# Designing a nanobody against a bacterial zinc-binding dehydrogenase

The target is a zinc-binding dehydrogenase from bacteria, possibly a single domain of it: MAASVKSLYKVPDDMDLEYAANIDPLSIALYTVNRSRFEPGDDVLIMGTGPQGLMAQLCAQAMGAGRVIIAGSGERLDLAVKLGAIGINYRDTNVVDAVHDLTGGLGVPRVLECAGTVQAIQQACLAAAKGGVVSMIGIPHADPSLPIKRMVLDEVELVGNRANPNTAQPAIAMLAEGRVDLKPLLSHRFPLSDFATALDIYEGRKDGAMKVAIKPN

The starting nanobody, numbered sequentially along its chain, is: QVQLVETGGGLVQAGGSLRLSCVASGGTLIIIYMGWFRQAPGKERDFVAGINWEGGNTYYQDSVKGRFTISRDNAKNTVYLQMNSLKPEDTAVYYCKATQFDRRTRYVKTPVWGRGTLVTVSS

Predicted complex (target, then binder):
Amino acid sequence: MAASVKSLYKVPDDMDLEYAANIDPLSIALYTVNRSRFEPGDDVLIMGTGPQGLMAQLCAQAMGAGRVIIAGSGERLDLAVKLGAIGINYRDTNVVDAVHDLTGGLGVPRVLECAGTVQAIQQACLAAAKGGVVSMIGIPHADPSLPIKRMVLDEVELVGNRANPNTAQPAIAMLAEGRVDLKPLLSHRFPLSDFATALDIYEGRKDGAMKVAIKPN
Amino acid sequence: QVQLVETGGGLVQAGGSLRLSCVASGGTLIIIYMGWFRQAPGKERDFVAGINWEGGNTYYQDSVKGRFTISRDNAKNTVYLQMNSLKPEDTAVYYCKATQFDRRTRYVKTPVWGRGTLVTVSS
Repeated sequence: MAASVKSLYKVPDDMDLEYAANIDPLSIALYTVNRSRFEPGDDVLIMGTGPQGLMAQLCAQAMGAGRVIIAGSGERLDLAVKLGAIGINYRDTNVVDAVHDLTGGLGVPRVLECAGTVQAIQQACLAAAKGGVVSMIGIPHADPSLPIKRMVLDEVELVGNRANPNTAQPAIAMLAEGRVDLKPLLSHRFPLSDFATALDIYEGRKDGAMKVAIKPN
Repeated sequence: QVQLVETGGGLVQAGGSLRLSCVASGGTLIIIYMGWFRQAPGKERDFVAGINWEGGNTYYQDSVKGRFTISRDNAKNTVYLQMNSLKPEDTAVYYCKATQFDRRTRYVKTPVWGRGTLVTVSS
């Protein structure tokens, strides 16, 4: 049997089961921040207010981000702003222009691309500062045309992300210590399916101590 | 919503100078950026110069560096563009832009544009 390897993580006995169900997506969000070479104090732009974008915001804030600027729309953008971000509504505001206006034309050192659209990836590359890093978790339906000349001249990096089990334990720690609070994201304002997780075997394993299996992506 | 009024445009000989002014009034939101853009007939609107309200950093399109100077009067929400050594290629309608931030909602708002002032540089 050539079965995929599942990662098994021990969670604190008193952790809320709803929080445990979100370890996988939170772990991915944390990895996305790490791949940007984020350092405390960095300003961060997040493209997209889906579950990955919102969790990336919480991770960046917990890790000591400067300003967190997030682009999106609707109630998810309102939530991001309520949680401390500076909001850009892409439906009525050019994201790159707004970022440059906020940063005096310099752009931001870290961009987390979580929307997965051709346009959002292009905008991420334009909004990054000189020497900045665009960390992608979004997967576009088509390959974007990129501003290669600008990226070469300004040394902008574009890096891809894939699920990494090494960030699962740090994510668990952040939840257990209360450094990341998922309660606002888990409200009835968002369908739980938007925060889907790889805990599909949880219901069959009740023996006095909870164990969580997370599939590597 | 803030209103922007540009003044100071006109006809000038090549090599001459003009000073544009843009006054922002009537708004209740924080201005975080003001800048000048220009549009020649049949062309897209191009960035010329900008100033960040926090810190006062200034930015210039390469073709105007050394010839144009942007400055501000924070007390009057006014930005100026001193244009020296003007060339016929500088002929355009010059527009003022202001970008605002709503501290209560924490949103960057859609920028506001002035109606423009025409600058014509004759050879």

Nothing here is tested at the bench: every structure and every effect on binding is a model's prediction.

## CDR3 and CDR1

If the binder carried I32F, R106L, V108P and T110I together, would it lose grip on the target? Yes, its predicted grip loosens sharply against the template, our best design so far, and no reliable bound structure emerges. In the template, V108 pairs its backbone with the target's strand at G87. Proline has no amide hydrogen and could disrupt that pairing, though any of these mutations may contribute.

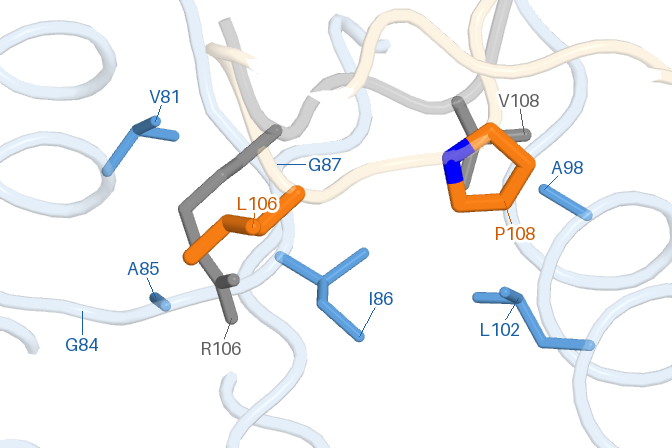
R106L and V108P, laid onto the template's pose near target V81, G87 and L102, with old side chains gray, new ones orange and target residues blue. Each close-up shows one of several predicted models, with close polar atoms joined by dashes; only those that persist from model to model count as bonds in the text.

What does Y33K do to binding? It severely impairs predicted binding. The template's Y33, in CDR1, rests against the target's D101, whereas the lysine variant finds no dependable pose. A positive charge beside an aspartate looks attractive, but the binder's K97 already forms a salt bridge there, so another may have little to offer.

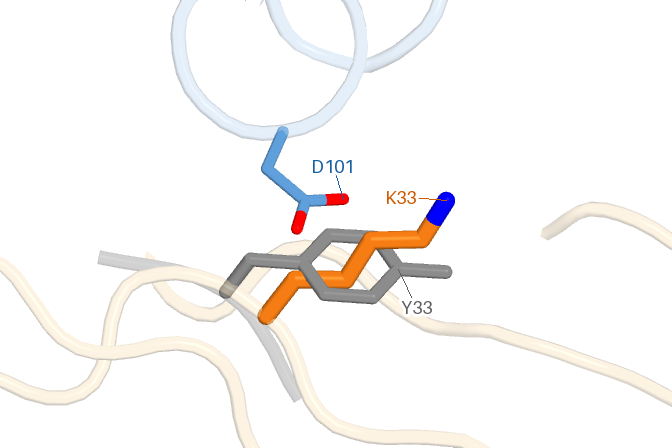
Y33K beside the target's D101.

How should R106G with T110P compare with the template? Binding is likely improved, and this variant becomes the template. Glycine gives up the arginine's contact with target V81 and its hydrogen bonds to the G84 and A85 backbone, but keeps the pairing with G87. Proline trades hydrogen bonds to target D92 and T93 for a snug contact with D92. Perhaps CDR3 now adopts its bound shape more easily, though we cannot divide the credit.

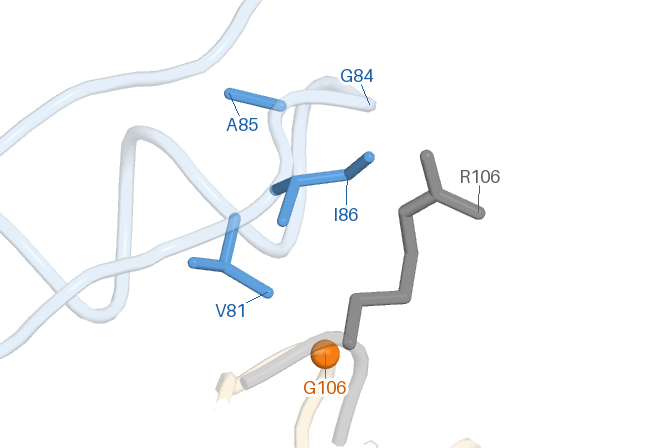
R106G near target V81, G84, A85 and I86.

Is V108I predicted to be an improvement? Yes, and we carry it forward. Valine touches the target's I88 and L102; isoleucine also reaches I86 and A98, while preserving the backbone pairing with G87. The extra methyl group plausibly fills more of the hydrophobic space between strand and helix. The binder's N52 also gains a hydrogen bond to the backbone of target L102.

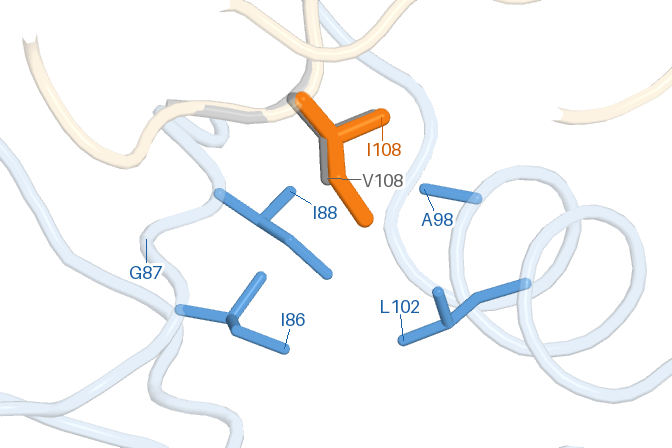
V108I among target I86, G87, I88, A98 and L102.

Would G106I loosen the binder's hold? Yes, by a large predicted margin, so glycine stays. Isoleucine retains the G87 pairing and adds contacts with target V81 and I86, while the binder's N52 loses its bond to L102. More hydrophobic contact need not help: a branched side chain may restrict a backbone that benefits from glycine's freedom.

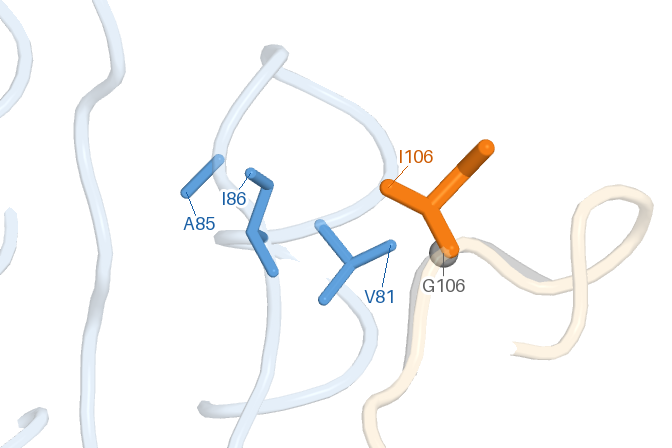
G106I beside target V81, A85 and I86.

## CDR2 and the surrounding contacts

What do Y33N, N57R, Y107L and I108V do together? They enhance predicted binding and give us a new template. N33 stays against target D101 and adds a hydrogen bond to its backbone. Position 57 previously made no lasting contact; as arginine, it bonds to the backbone of target G104 and lies against G104 and L106.

Meanwhile, the binder's L107 keeps target L77 and G87 but surrenders the tyrosine's contacts with D78 and V81. V108 withdraws from target I86 and A98, and N52 loses its bond to L102. Since isoleucine at 108 helps on its own, the new bonds from 33 and 57 may outweigh these losses, but neither is isolated.

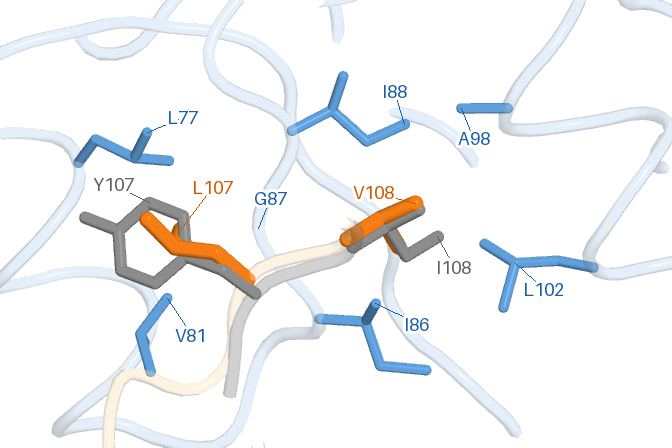
I108V and Y107L near target L77, V81, I88 and L102.

What should we expect from Y59T with P110N? Binding is likely much weaker, and the template stands. The binder's Y59 covers target G104 and G105, which threonine only grazes. Glycines leave the backbone exposed, a surface well suited to a flat ring. N110 adds hydrogen bonds to target D92 and T93, and V108 reaches A98, but N33 loses its bond to D101. The gains apparently fail to compensate.

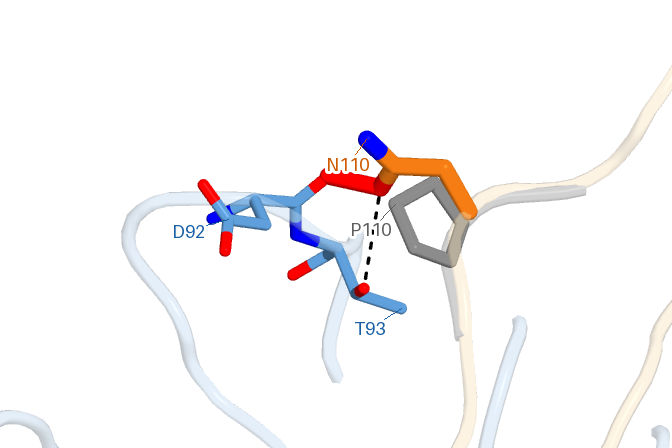
P110N beside target D92 and T93.

Are R57G, Y59D, F101Y and G106D together predicted to improve on the template? No, they are a large step backward, with no trustworthy pose. The variant removes both CDR2 side chains that cover target G104, adds a hydroxyl to the ring that meets I86, and puts a charge near hydrophobic V81. Any of these could be costly.

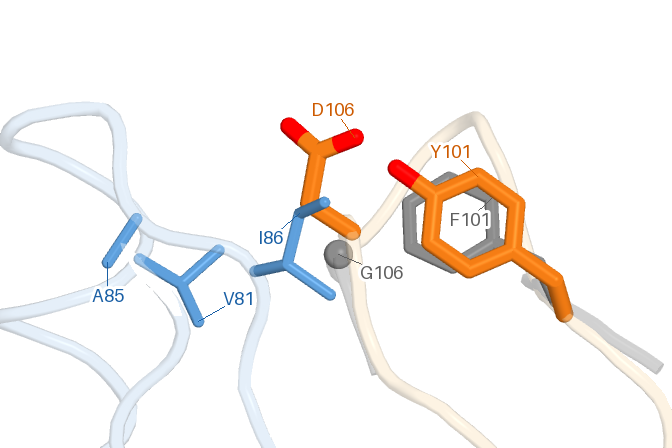
G106D and F101Y near target V81, A85 and I86.

Would T99R, F101L, L107I and P110D cost the binder its grip? No, its predicted grip stays about the same, so we keep the template. R99 replaces threonine's hydrogen bond to target D101 with a salt bridge and also reaches T93 and A98. The binder's L101 scarcely reaches I86, which phenylalanine contacts well. I107 preserves leucine's contacts, and D110 shifts from target D92 to a hydrogen bond with T93. Gains and losses may simply cancel.

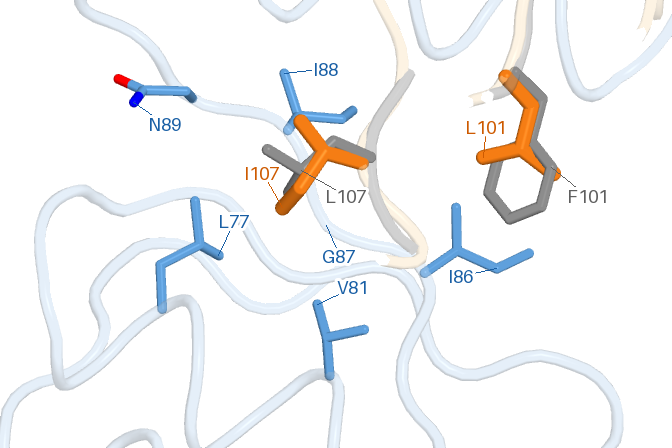
L107I and F101L near target L77, V81, I86 and G87.

How do R57H and Y59F affect binding? They impair it in the prediction, and neither is kept. F59 still covers target G104 and G105, but the shorter H57 loses arginine's bond to G104 and its reach to L106. The binder's hydrogen bond to the D101 backbone also passes from N33 to N52. The contacts point toward position 57, although the missing tyrosine hydroxyl could matter too.

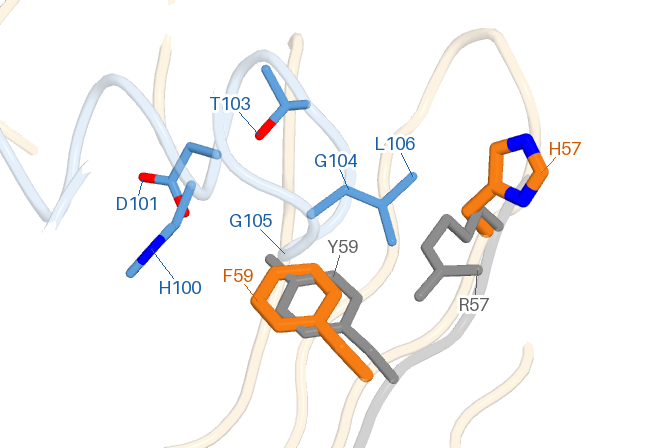
Y59F and R57H near target G104, G105 and L106.

## The strand pairing and the helix beside it

How is G106P expected to compare with the template? Binding is likely impaired, so glycine remains. Proline preserves the pairing with target G87 and adds contact with V81, and the binder's N52 regains its bond to L102. The contacts alone do not explain the decline. As with isoleucine, restricting the backbone here may cost more than touching V81 returns.

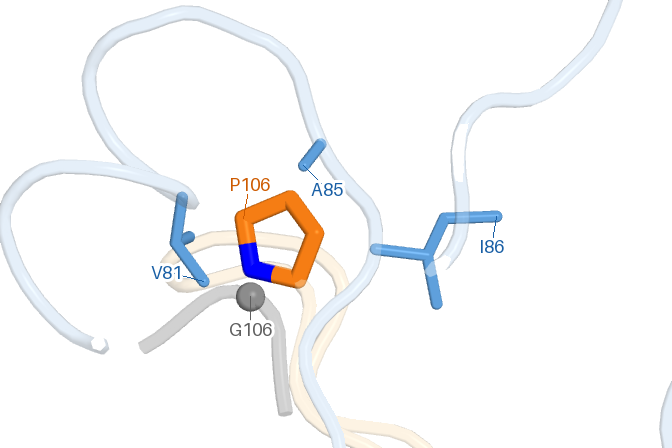
G106P beside target V81, A85 and I86.

Is I32R with Y59R predicted to be a step forward? No, it is far worse, and the model cannot place the binder with confidence. In the template, I32 meets the target's hydrophobic L102, and Y59 covers G104 and G105. Long, charged side chains probably substitute poorly on these surfaces, despite the target's nearby aspartates.

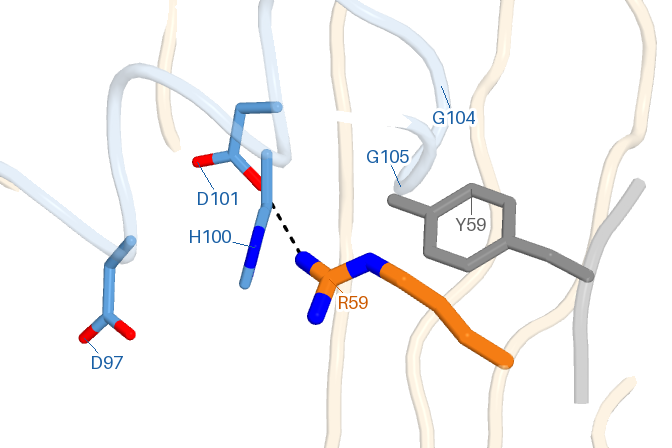
Y59R near target D97, H100, D101, G104 and G105.

If we made I32N, T105I, L107I and V108I, would the hold weaken? Yes, greatly, according to the prediction. N32 only brushes target L102, where isoleucine sits firmly, and binder position 105 remains at the fringe of V81. I107 exchanges target L77 for V81, while I108 adds I86. Isoleucine is tolerated at 107 and helpful at 108 in earlier variants, so suspicion falls on the polar residue at 32, without proof.

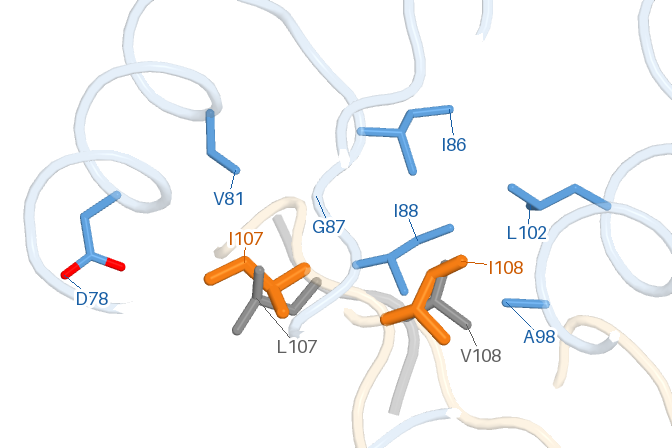
V108I and L107I near target V81, I86, I88 and L102.

What happens to binding with R57P, L107M, V108A and P110E? Predicted binding falls steeply, and no convincing complex forms. Proline cannot supply arginine's side-chain bond to target G104, and alanine offers less to I88 and L102 than valine does. Methionine adds flexibility near target L77, while glutamate brings like charge toward D92. We cannot tell which matters most.

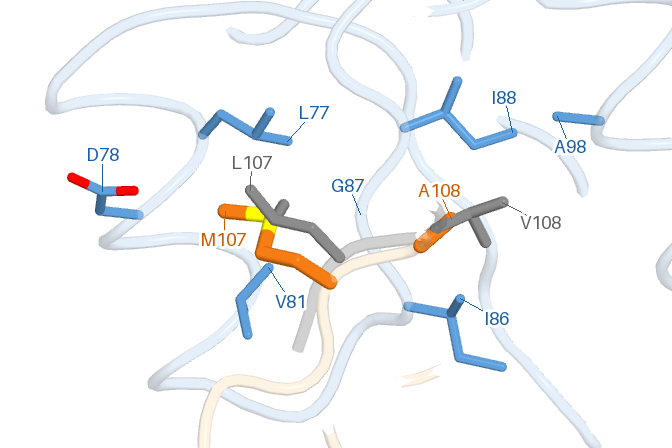
L107M and V108A near target L77, G87, I88 and A98.

## The target's aspartates and their neighbors

What is the expected outcome of N33R with T105S? Binding is likely much poorer than the template's. R33 replaces asparagine's backbone hydrogen bond with a salt bridge to target D101, but the binder's K97 loses its own. R57 also leaves target G104, although Y59 gains a bond there. Position 105 remains marginal. Recalling Y33K, we may infer that a positive charge at 33 competes with an existing partner.

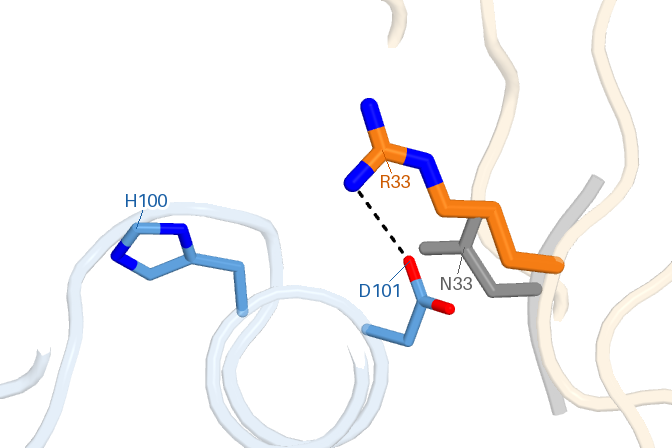
N33R beside target H100 and D101.

Does the model favor I32F with G106R over the template? No, predicted binding is weaker. F32 keeps target L102 and adds D101. R106 recovers the starting design's contact with V81 and its bonds to the G84 and A85 backbone. The richer contacts do not explain the result, which fits a preference for glycine at 106 but could also reflect the bulkier ring at 32.

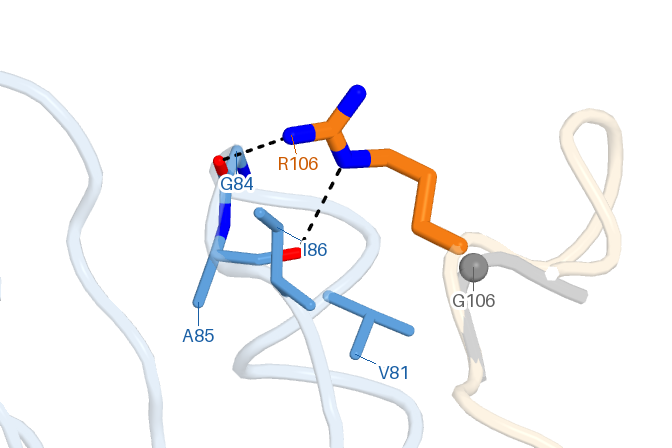
G106R near target V81, G84, A85 and I86.

Would N33Y with P110D weaken the grip? Yes, the predicted loss is large. Tyrosine still touches target D101 but lacks asparagine's hydrogen bond. D110 gives up proline's contact with target D92 and bonds to T93 through its backbone. Aspartate at 110 also appears in the variant that holds level, so the change at 33 may be responsible, though that variant's other mutations could mask a cost.

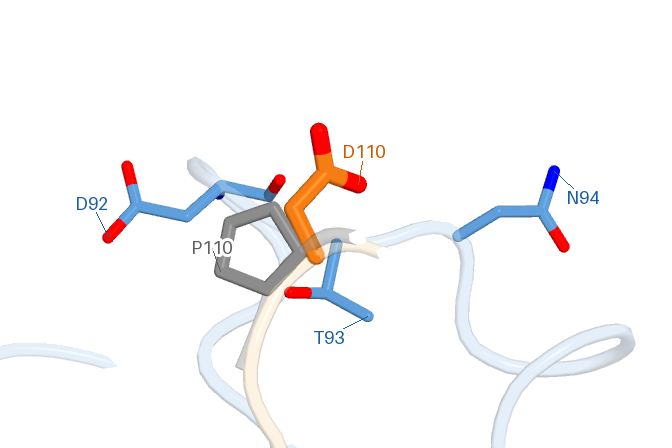
P110D near target D92, T93 and N94.

What do R57G, Y59R, G106A and P110V do to binding? They strongly impair it in the prediction, leaving the template unchanged. G57 loses steady contact, and R59 leaves target G104 and G105 for a salt bridge with D101, while N33 loses its hydrogen bond. A106 adds target V81, and V110 keeps D92. The new salt bridge seems a poor exchange for covering the glycine loop.

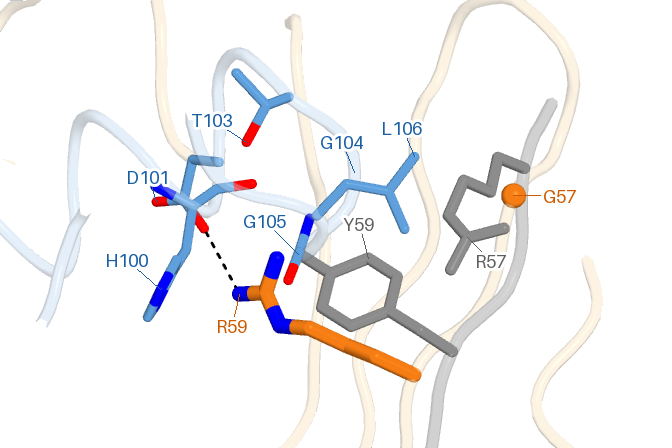
Y59R and R57G near target D101, G104, G105 and L106.

## The interface as a whole

The best design carries Y33N, N57R, R106G, Y107L and T110P, with valine restored at 108. It has a confidently modelled interface and is predicted to bind far better than the starting nanobody.

Its sequence is: QVQLVETGGGLVQAGGSLRLSCVASGGTLIIINMGWFRQAPGKERDFVAGINWEGGRTYYQDSVKGRFTISRDNAKNTVYLQMNSLKPEDTAVYYCKATQFDRRTGLVKPPVWGRGTLVTVSS

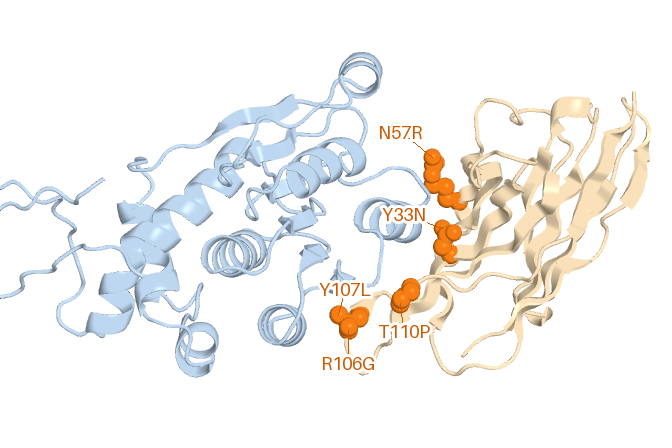
The final complex, with the target pale blue, the binder pale orange and side chains that differ from the start shown as orange spheres.

What, then, does this target want from a binder? Along its strand, the predictions favor a CDR3 that pairs with G87 through the backbone of binder positions 106 and 108. Glycine suits 106, where both isoleucine and proline do worse on their own. Position 108 favors a branched hydrophobic side chain against target I88 and L102: valine serves, and isoleucine does better in the one direct comparison. The binder's F101, L107 and P110 flank this pairing, meeting target I86, L77 and D92 respectively, though their individual contributions are less certain.

At the helix, the predictions favor isoleucine at binder position 32 against target L102, and a small, neutral hydrogen-bonding residue such as asparagine at 33, joining K97 and T99 around target D101. Over the target's G104 to L106 loop, they favor arginine's reach at 57 and tyrosine's flat ring at 59.

They discourage positive charge at binder position 33, replacing the ring at 59 and adding a side chain at 106. Most of these preferences rest on combined mutations, but a recurring lesson is that an extra contact or salt bridge does not by itself improve predicted binding.